# Recognizing a charged helical surface on chorismate mutase

A surface that mixes lysines and arginines with nonpolar patches sets a binder two tasks: to cover hydrocarbon closely, and to leave every nearby charge with either a partner or access to water. The chorismate mutase of Alteromonadales presents such a surface, built mostly from helices. Here a 63-residue minibinder is mutated against it, and each variant is compared with the reference, the best design up to that point. All structures and changes in binding are computational predictions, not experimental observations.

Target sequence: MLKGFTLIAVTLLSFSAFATPTPSELFSTLNQRLSYMEDVALYKANNNKPIEDIEREKVVIDKASKSAAKVGLDKQSVVGFFQTQISAAKAIQYRYRADLLSQTTSKTPRDLKTVIRPALIKLGKEINTKLALYLNEGGKFTAQDWETFKVTLDSRYLTDTDKQALFNALSKIRLK

Starting binder: QSSEMAALMARILARMNDDDEEDADRLFAILLASDDDDDDEDVVELVYILMAEVFINGSPSSQ

## The second helix and its neighbours

L32A/D37E alters binder Leu32, which rests against target Val59 from the second helix, and Asp37, a loop residue with no lasting partner. Modelling suggests better binding, and the variant becomes the reference. Ala32 still reaches Val59, while Glu37 remains unpaired. Binder Leu31 now meets Val59 too, and binder Glu21 trades target Lys49 for Arg56. A smaller side chain may let the helix settle differently, although neither mutation is tested alone.

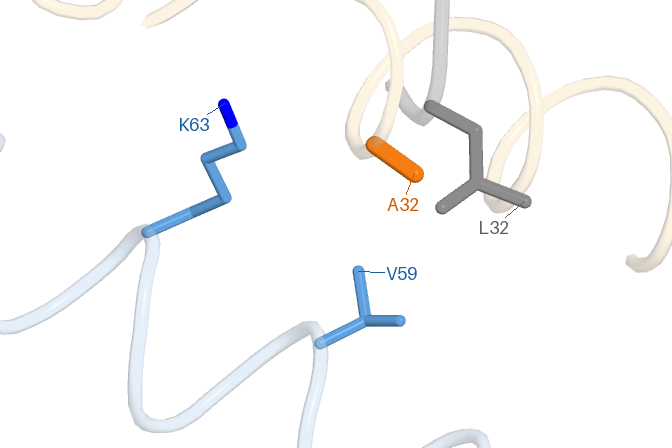
L32A beside target Val59 and Lys63, with the old side chain gray, the new one orange and target residues blue. Dashes in these pictures mark polar contacts in a single prediction; the description keeps to bonds found in a majority of the models.

M16L/Y48N replaces the binder's loop residue Met16, which touches target Lys113, and third-helix Tyr48, which covers target Gly124 and Lys125 and hydrogen-bonds to Asn128. The binder is predicted to hold the target about as firmly, so the reference stands. Asn48 keeps only Lys125, while the Leu16 backbone bonds to target Arg117. New contacts elsewhere, including those with target Ile121, may offset the lost ring.

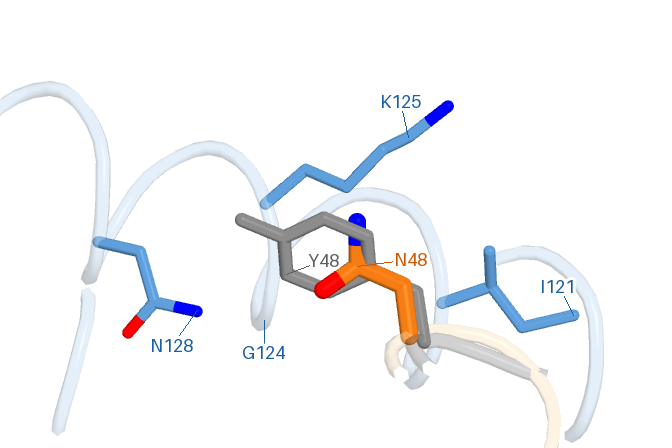
Y48N with target Ile121, Gly124, Lys125 and Asn128.

E21A/F28H changes two second-helix residues: Glu21, salt-bridged to target Arg56, and Phe28, which lies against target Arg56 and Val60. The variant is classed as affinity-reducing in the model and is dropped. Ala21 only grazes Arg56, His28 loses Val60, and the helix lets go of target Val59. Losing the charge pair, making the ring more polar, or both could be responsible.

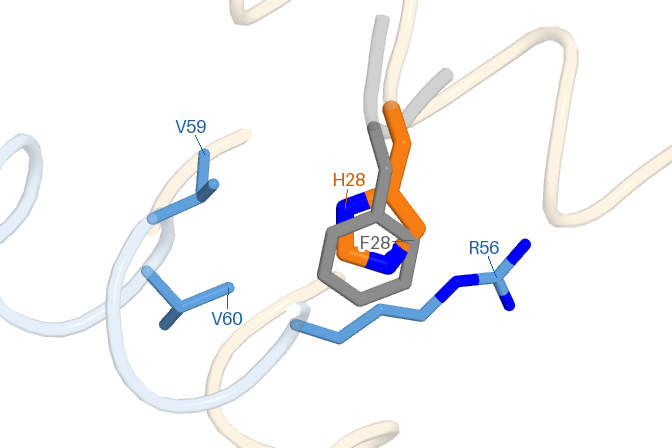
F28H with target Arg56, Val59 and Val60.

## The third helix and the flanking loops

I49V shortens a third-helix residue that has only marginal contact with target Ile121. The computed outcome is negative for binding, and Ile49 stays. Val49 actually makes steadier contact with Ile121, so the contacts do not explain the loss.

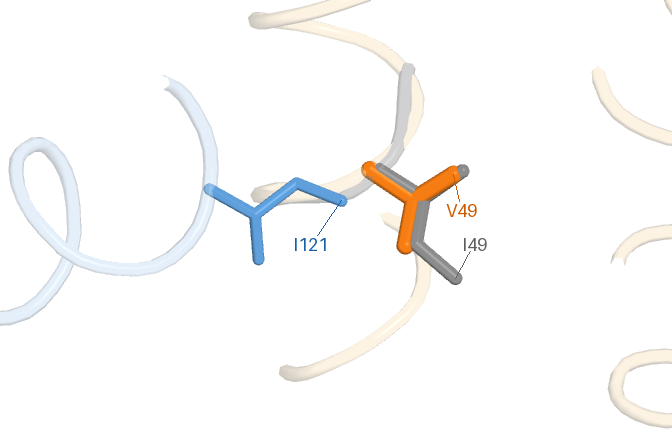
I49V beside target Ile121.

F55V acts at the end of that helix, where the binder's ring lies among target Arg33, Met37, Ile86, Ala89 and Leu120. This variant is expected to bind about as tightly as the reference and is not adopted. Val55 retains Met37 and Ala89, along with the backbone hydrogen bonds to target Lys44 and Gln93. Those bonds and a modest nonpolar contact may supply most of what this position offers.

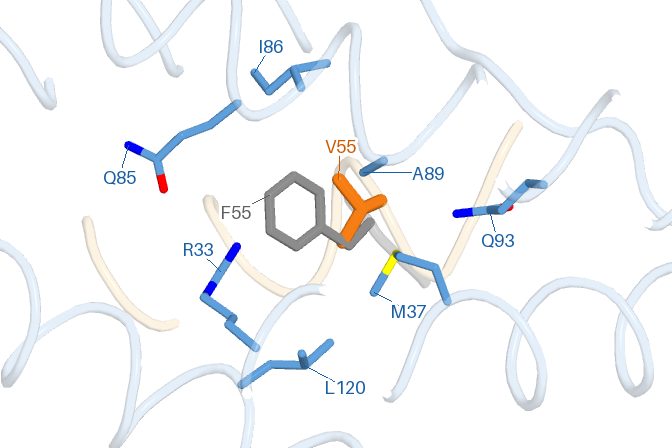
F55V amid target Arg33, Met37, Gln85, Ile86, Ala89, Gln93 and Leu120.

S34L/D38E lies in the binder's acidic loop. Ser34 hydrogen-bonds to target Lys63 through both backbone and side chain, and Asp38 makes a backbone bond to target Lys70. The complex is predicted to form less readily, and the pair is set aside. Leu34 keeps only the backbone bond, and Glu38 has no steady partner. Leucine's bulk or the lost link to Lys70 may be the cost.

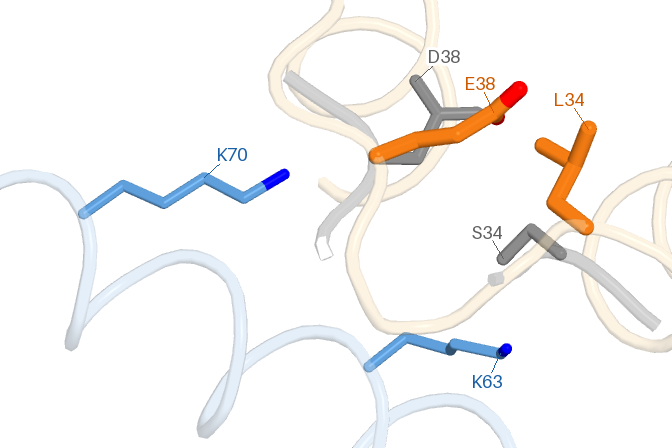
S34L/D38E with target Lys63 and Lys70.

F28L/G58R replaces binder Phe28, against target Arg56 and Val60, and Gly58, a tail residue bonded backbone to backbone with target Pro50. Modelling suggests far poorer binding, and the variant is discarded. No reliable placement of the binder emerges, so new contacts cannot be read. Leucine offers less surface than the ring, while arginine restricts the backbone and brings positive charge to a basic site; either could contribute.

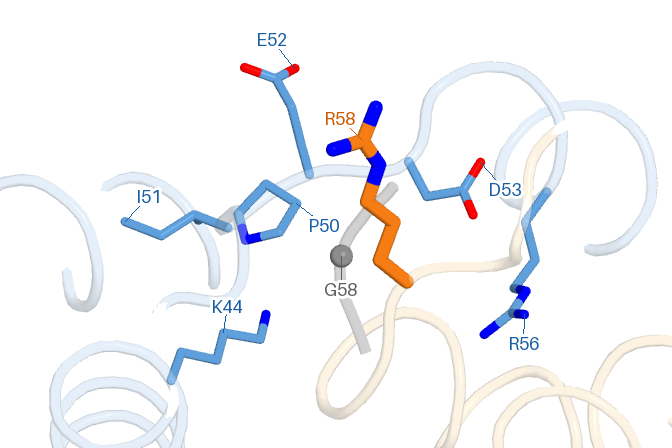
G58R near target Lys44, Pro50, Ile51, Glu52, Asp53 and Arg56.

## Around target Arg117 and Lys70

N17F changes the start of the binder's second helix, where Asn17 just brushes target Lys113. The binder is predicted to hold the target less firmly, so Asn17 remains. Phe17 lies against target Lys113 and Arg117 and makes a backbone bond to Lys113, but binder Ala32 loses target Val59. Fitting the ring may displace the helix.

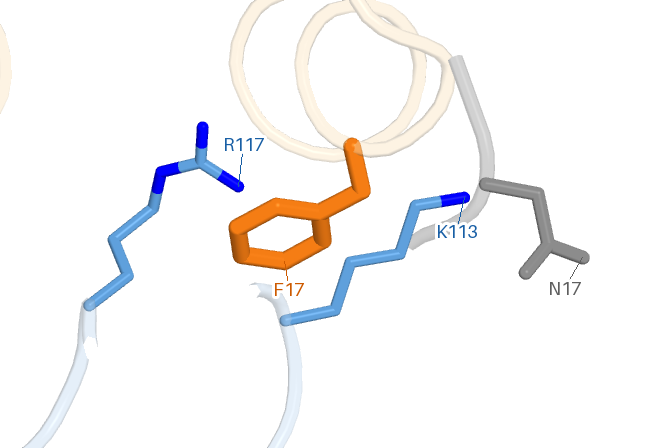
N17F with target Lys113 and Arg117, the old binder overlaid on the new pose.

I12F enlarges a first-helix residue that scarcely reaches target Arg117. The model classes it as affinity-enhancing, and it joins the reference. Phe12 now lies against Arg117, plausibly because an aromatic face suits arginine's flat, charged group and hydrocarbon stem. Binder Ile49 also firms its contact with target Ile121.

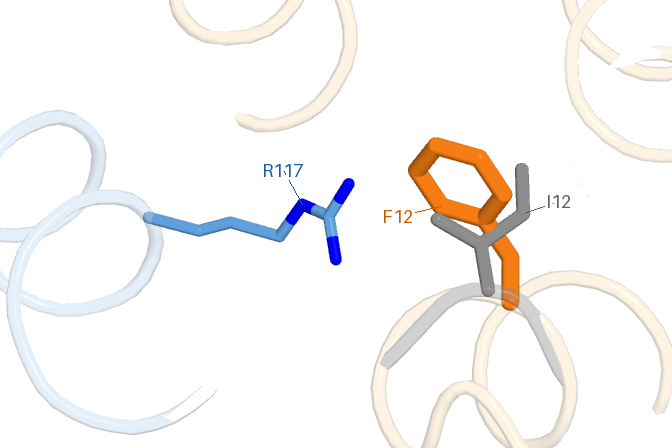
I12F beside target Arg117.

V44Q places an amide in the third helix, where Val44 lightly touches target Ser67. The computed outcome is flat, leaving the reference unchanged. Gln44 hydrogen-bonds to Ser67 and leans on target Lys70. The new bond may merely replace one to water.

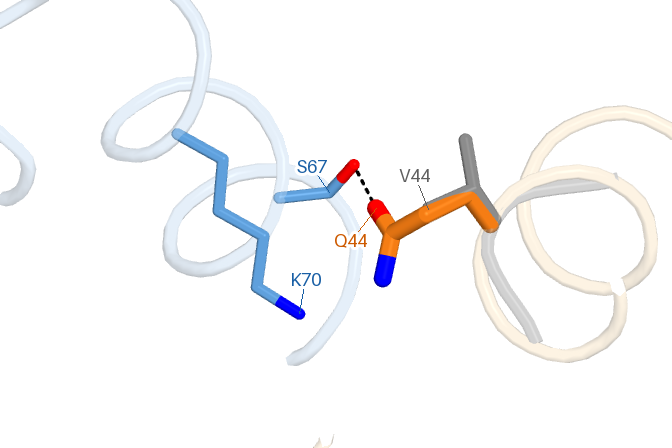
V44Q with target Ser67 and Lys70.

F12G/D38A removes the binder's ring at target Arg117 and trims Asp38, whose backbone bonds to target Lys70. This variant is expected to bind far less tightly and is rejected. Gly12 has no lasting contact, binder Leu13 also leaves Arg117, and Ala38 only skims target Lys66 and Lys70. Glycine may loosen the first helix as well as removing the ring, but the loop mutation could share the cost.

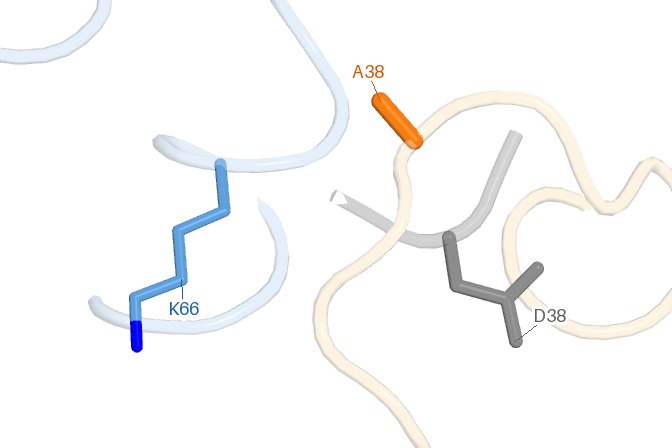
D38A near target Lys66, the old binder overlaid on the new pose.

## The nonpolar pocket and the acidic loop

D20N/F55V neutralizes second-helix Asp20, which has no steady partner, and again shrinks Phe55, whose surroundings now include target Gln85. The complex is predicted to form more readily, and both mutations are carried forward. Asn20 comes within slight reach of target Arg117, and Val55 keeps the same contacts as in its earlier test. Binder Asn17 gains target Leu112, and binder Met51 gains target Ala64. F55V alone was neutral on an earlier reference, which hints at a role for Asn20 or the combination without isolating either.

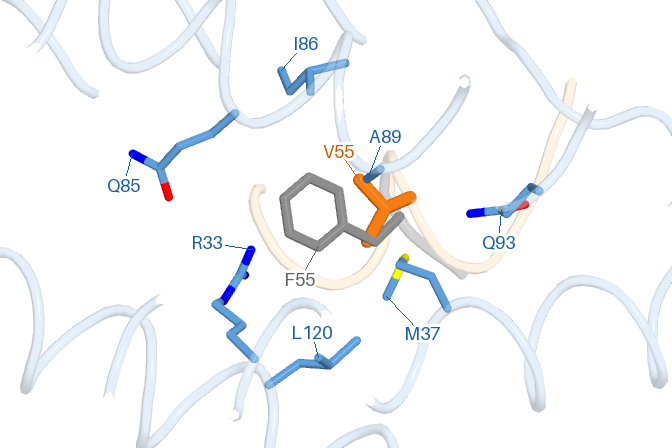
F55V in the pocket of target Arg33, Met37, Gln85, Ile86, Ala89, Gln93 and Leu120.

S34A removes the hydroxyl from loop residue Ser34, which in this reference bonds to target Lys63 only through its backbone. Modelling suggests better binding, and Ala34 enters the reference. The backbone bond persists and no new contact explains the gain. Alanine may favor the local conformation or shed water more easily, without the bulk of the leucine tried earlier.

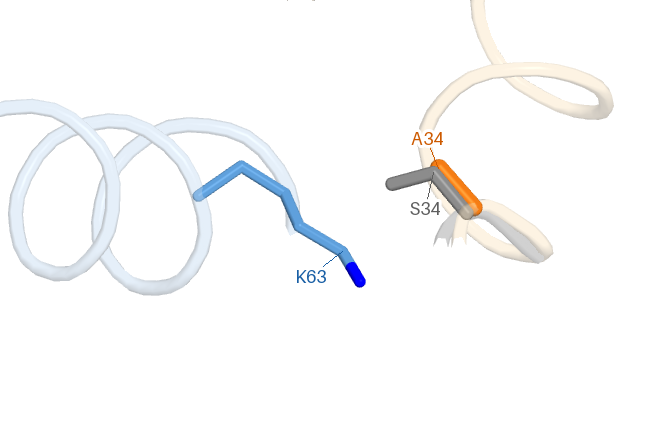
S34A beside target Lys63.

## The edges of the helices

V44Q is tried again, with binder Val44 now resting against target Lys70. The binder is predicted to hold the target just as firmly, and valine stays. Gln44 touches and hydrogen-bonds to target Ser67 instead, apparently an even exchange.

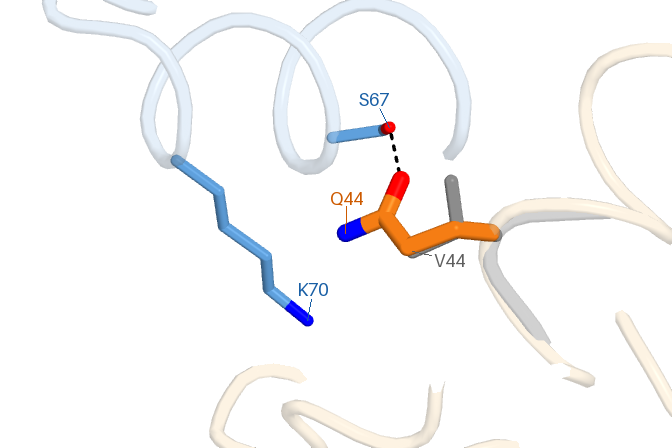
V44Q on this later reference, with target Ser67 and Lys70.

V44Q/Y48V couples that mutation, at target Lys70, with replacement of the binder's tyrosine over target Gly124, Lys125 and Asn128. The model classes the pair as affinity-neutral, and it is not kept. Gln44 bonds to target Ser67 and retains Lys70, while Val48 meets target Ile121 and Lys125. Both tested replacements of Tyr48 preserve the Lys125 contact, and neither variant suggests that the ring is essential.

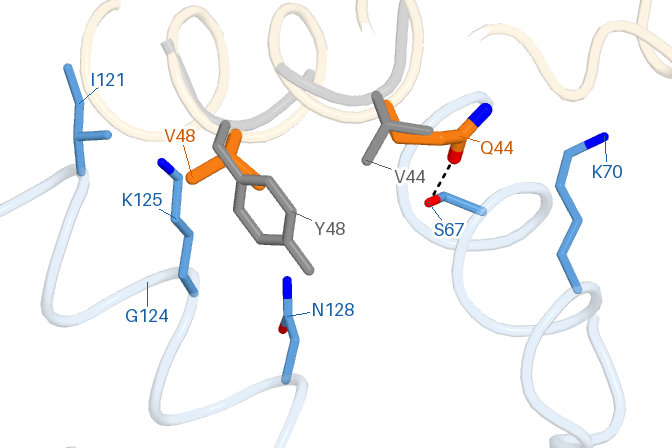
V44Q/Y48V with target Ser67, Lys70, Ile121, Gly124, Lys125 and Asn128.

A24V enlarges a second-helix residue at the fringe of target Arg56. The computed outcome is negative, so Ala24 remains. Valine gets no better purchase on Arg56. Meanwhile binder Leu13 loses target Arg117, and binder Asn17 loses its hydrogen bonds to target Tyr43 and Arg117. The branched side chain may disturb how the first two helices sit.

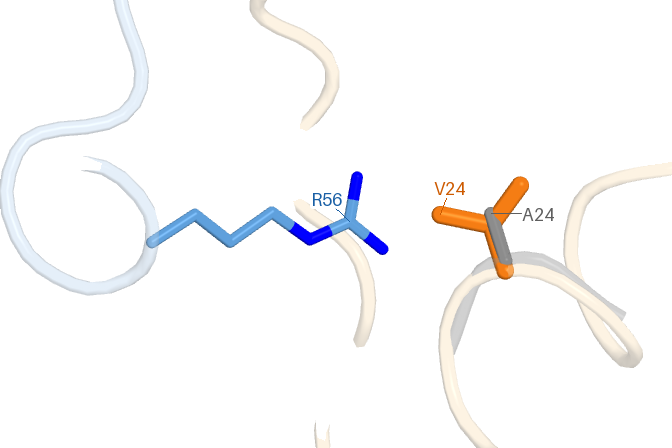
A24V beside target Arg56.

## What the surface asks of a binder

The best design carries I12F/D20N/L32A/S34A/D37E/F55V. It is predicted to bind far better than the starting binder, with a confidently modelled interface.

Final binder: QSSEMAALMARFLARMNDDNEEDADRLFAILAAADDEDDDEDVVELVYILMAEVVINGSPSSQ

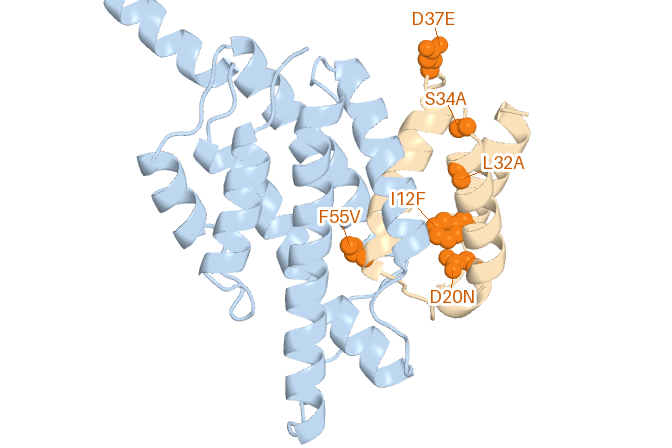
The whole final complex, with the target pale blue, the binder pale orange and side chains that differ from the start as orange spheres.

The predictions favor an aromatic residue at binder position 12 against target Arg117, and small alanines at binder positions 24 and 34. They also favor keeping Asn17 and Ile49. Position 55 needs no ring, since valine preserves the backbone bonds to target Lys44 and Gln93, and positions 44 and 48 tolerate both polar and nonpolar side chains.

Much of the modelled interface rests on residues that were never varied. Binder Val47, Met51, Ala52, Val54 and Ile56 form a nonpolar face over target Val60, Ala64, Phe82, Ile86 and Leu120. Around it, binder Asp25, Asp36, Asp39, Glu45 and Glu53 pair with target Arg56, Lys63 and Lys66, Lys70, Lys125 and Arg117, respectively.

The predictions argue against added bulk at binder positions 17 and 24. They also counsel keeping Glu21, Phe28, Asp38 and Gly58, although each was changed only alongside another residue. What they favor overall is a close-fitting nonpolar core with an acidic rim, in which an added contact is worthwhile only if the surrounding ones survive.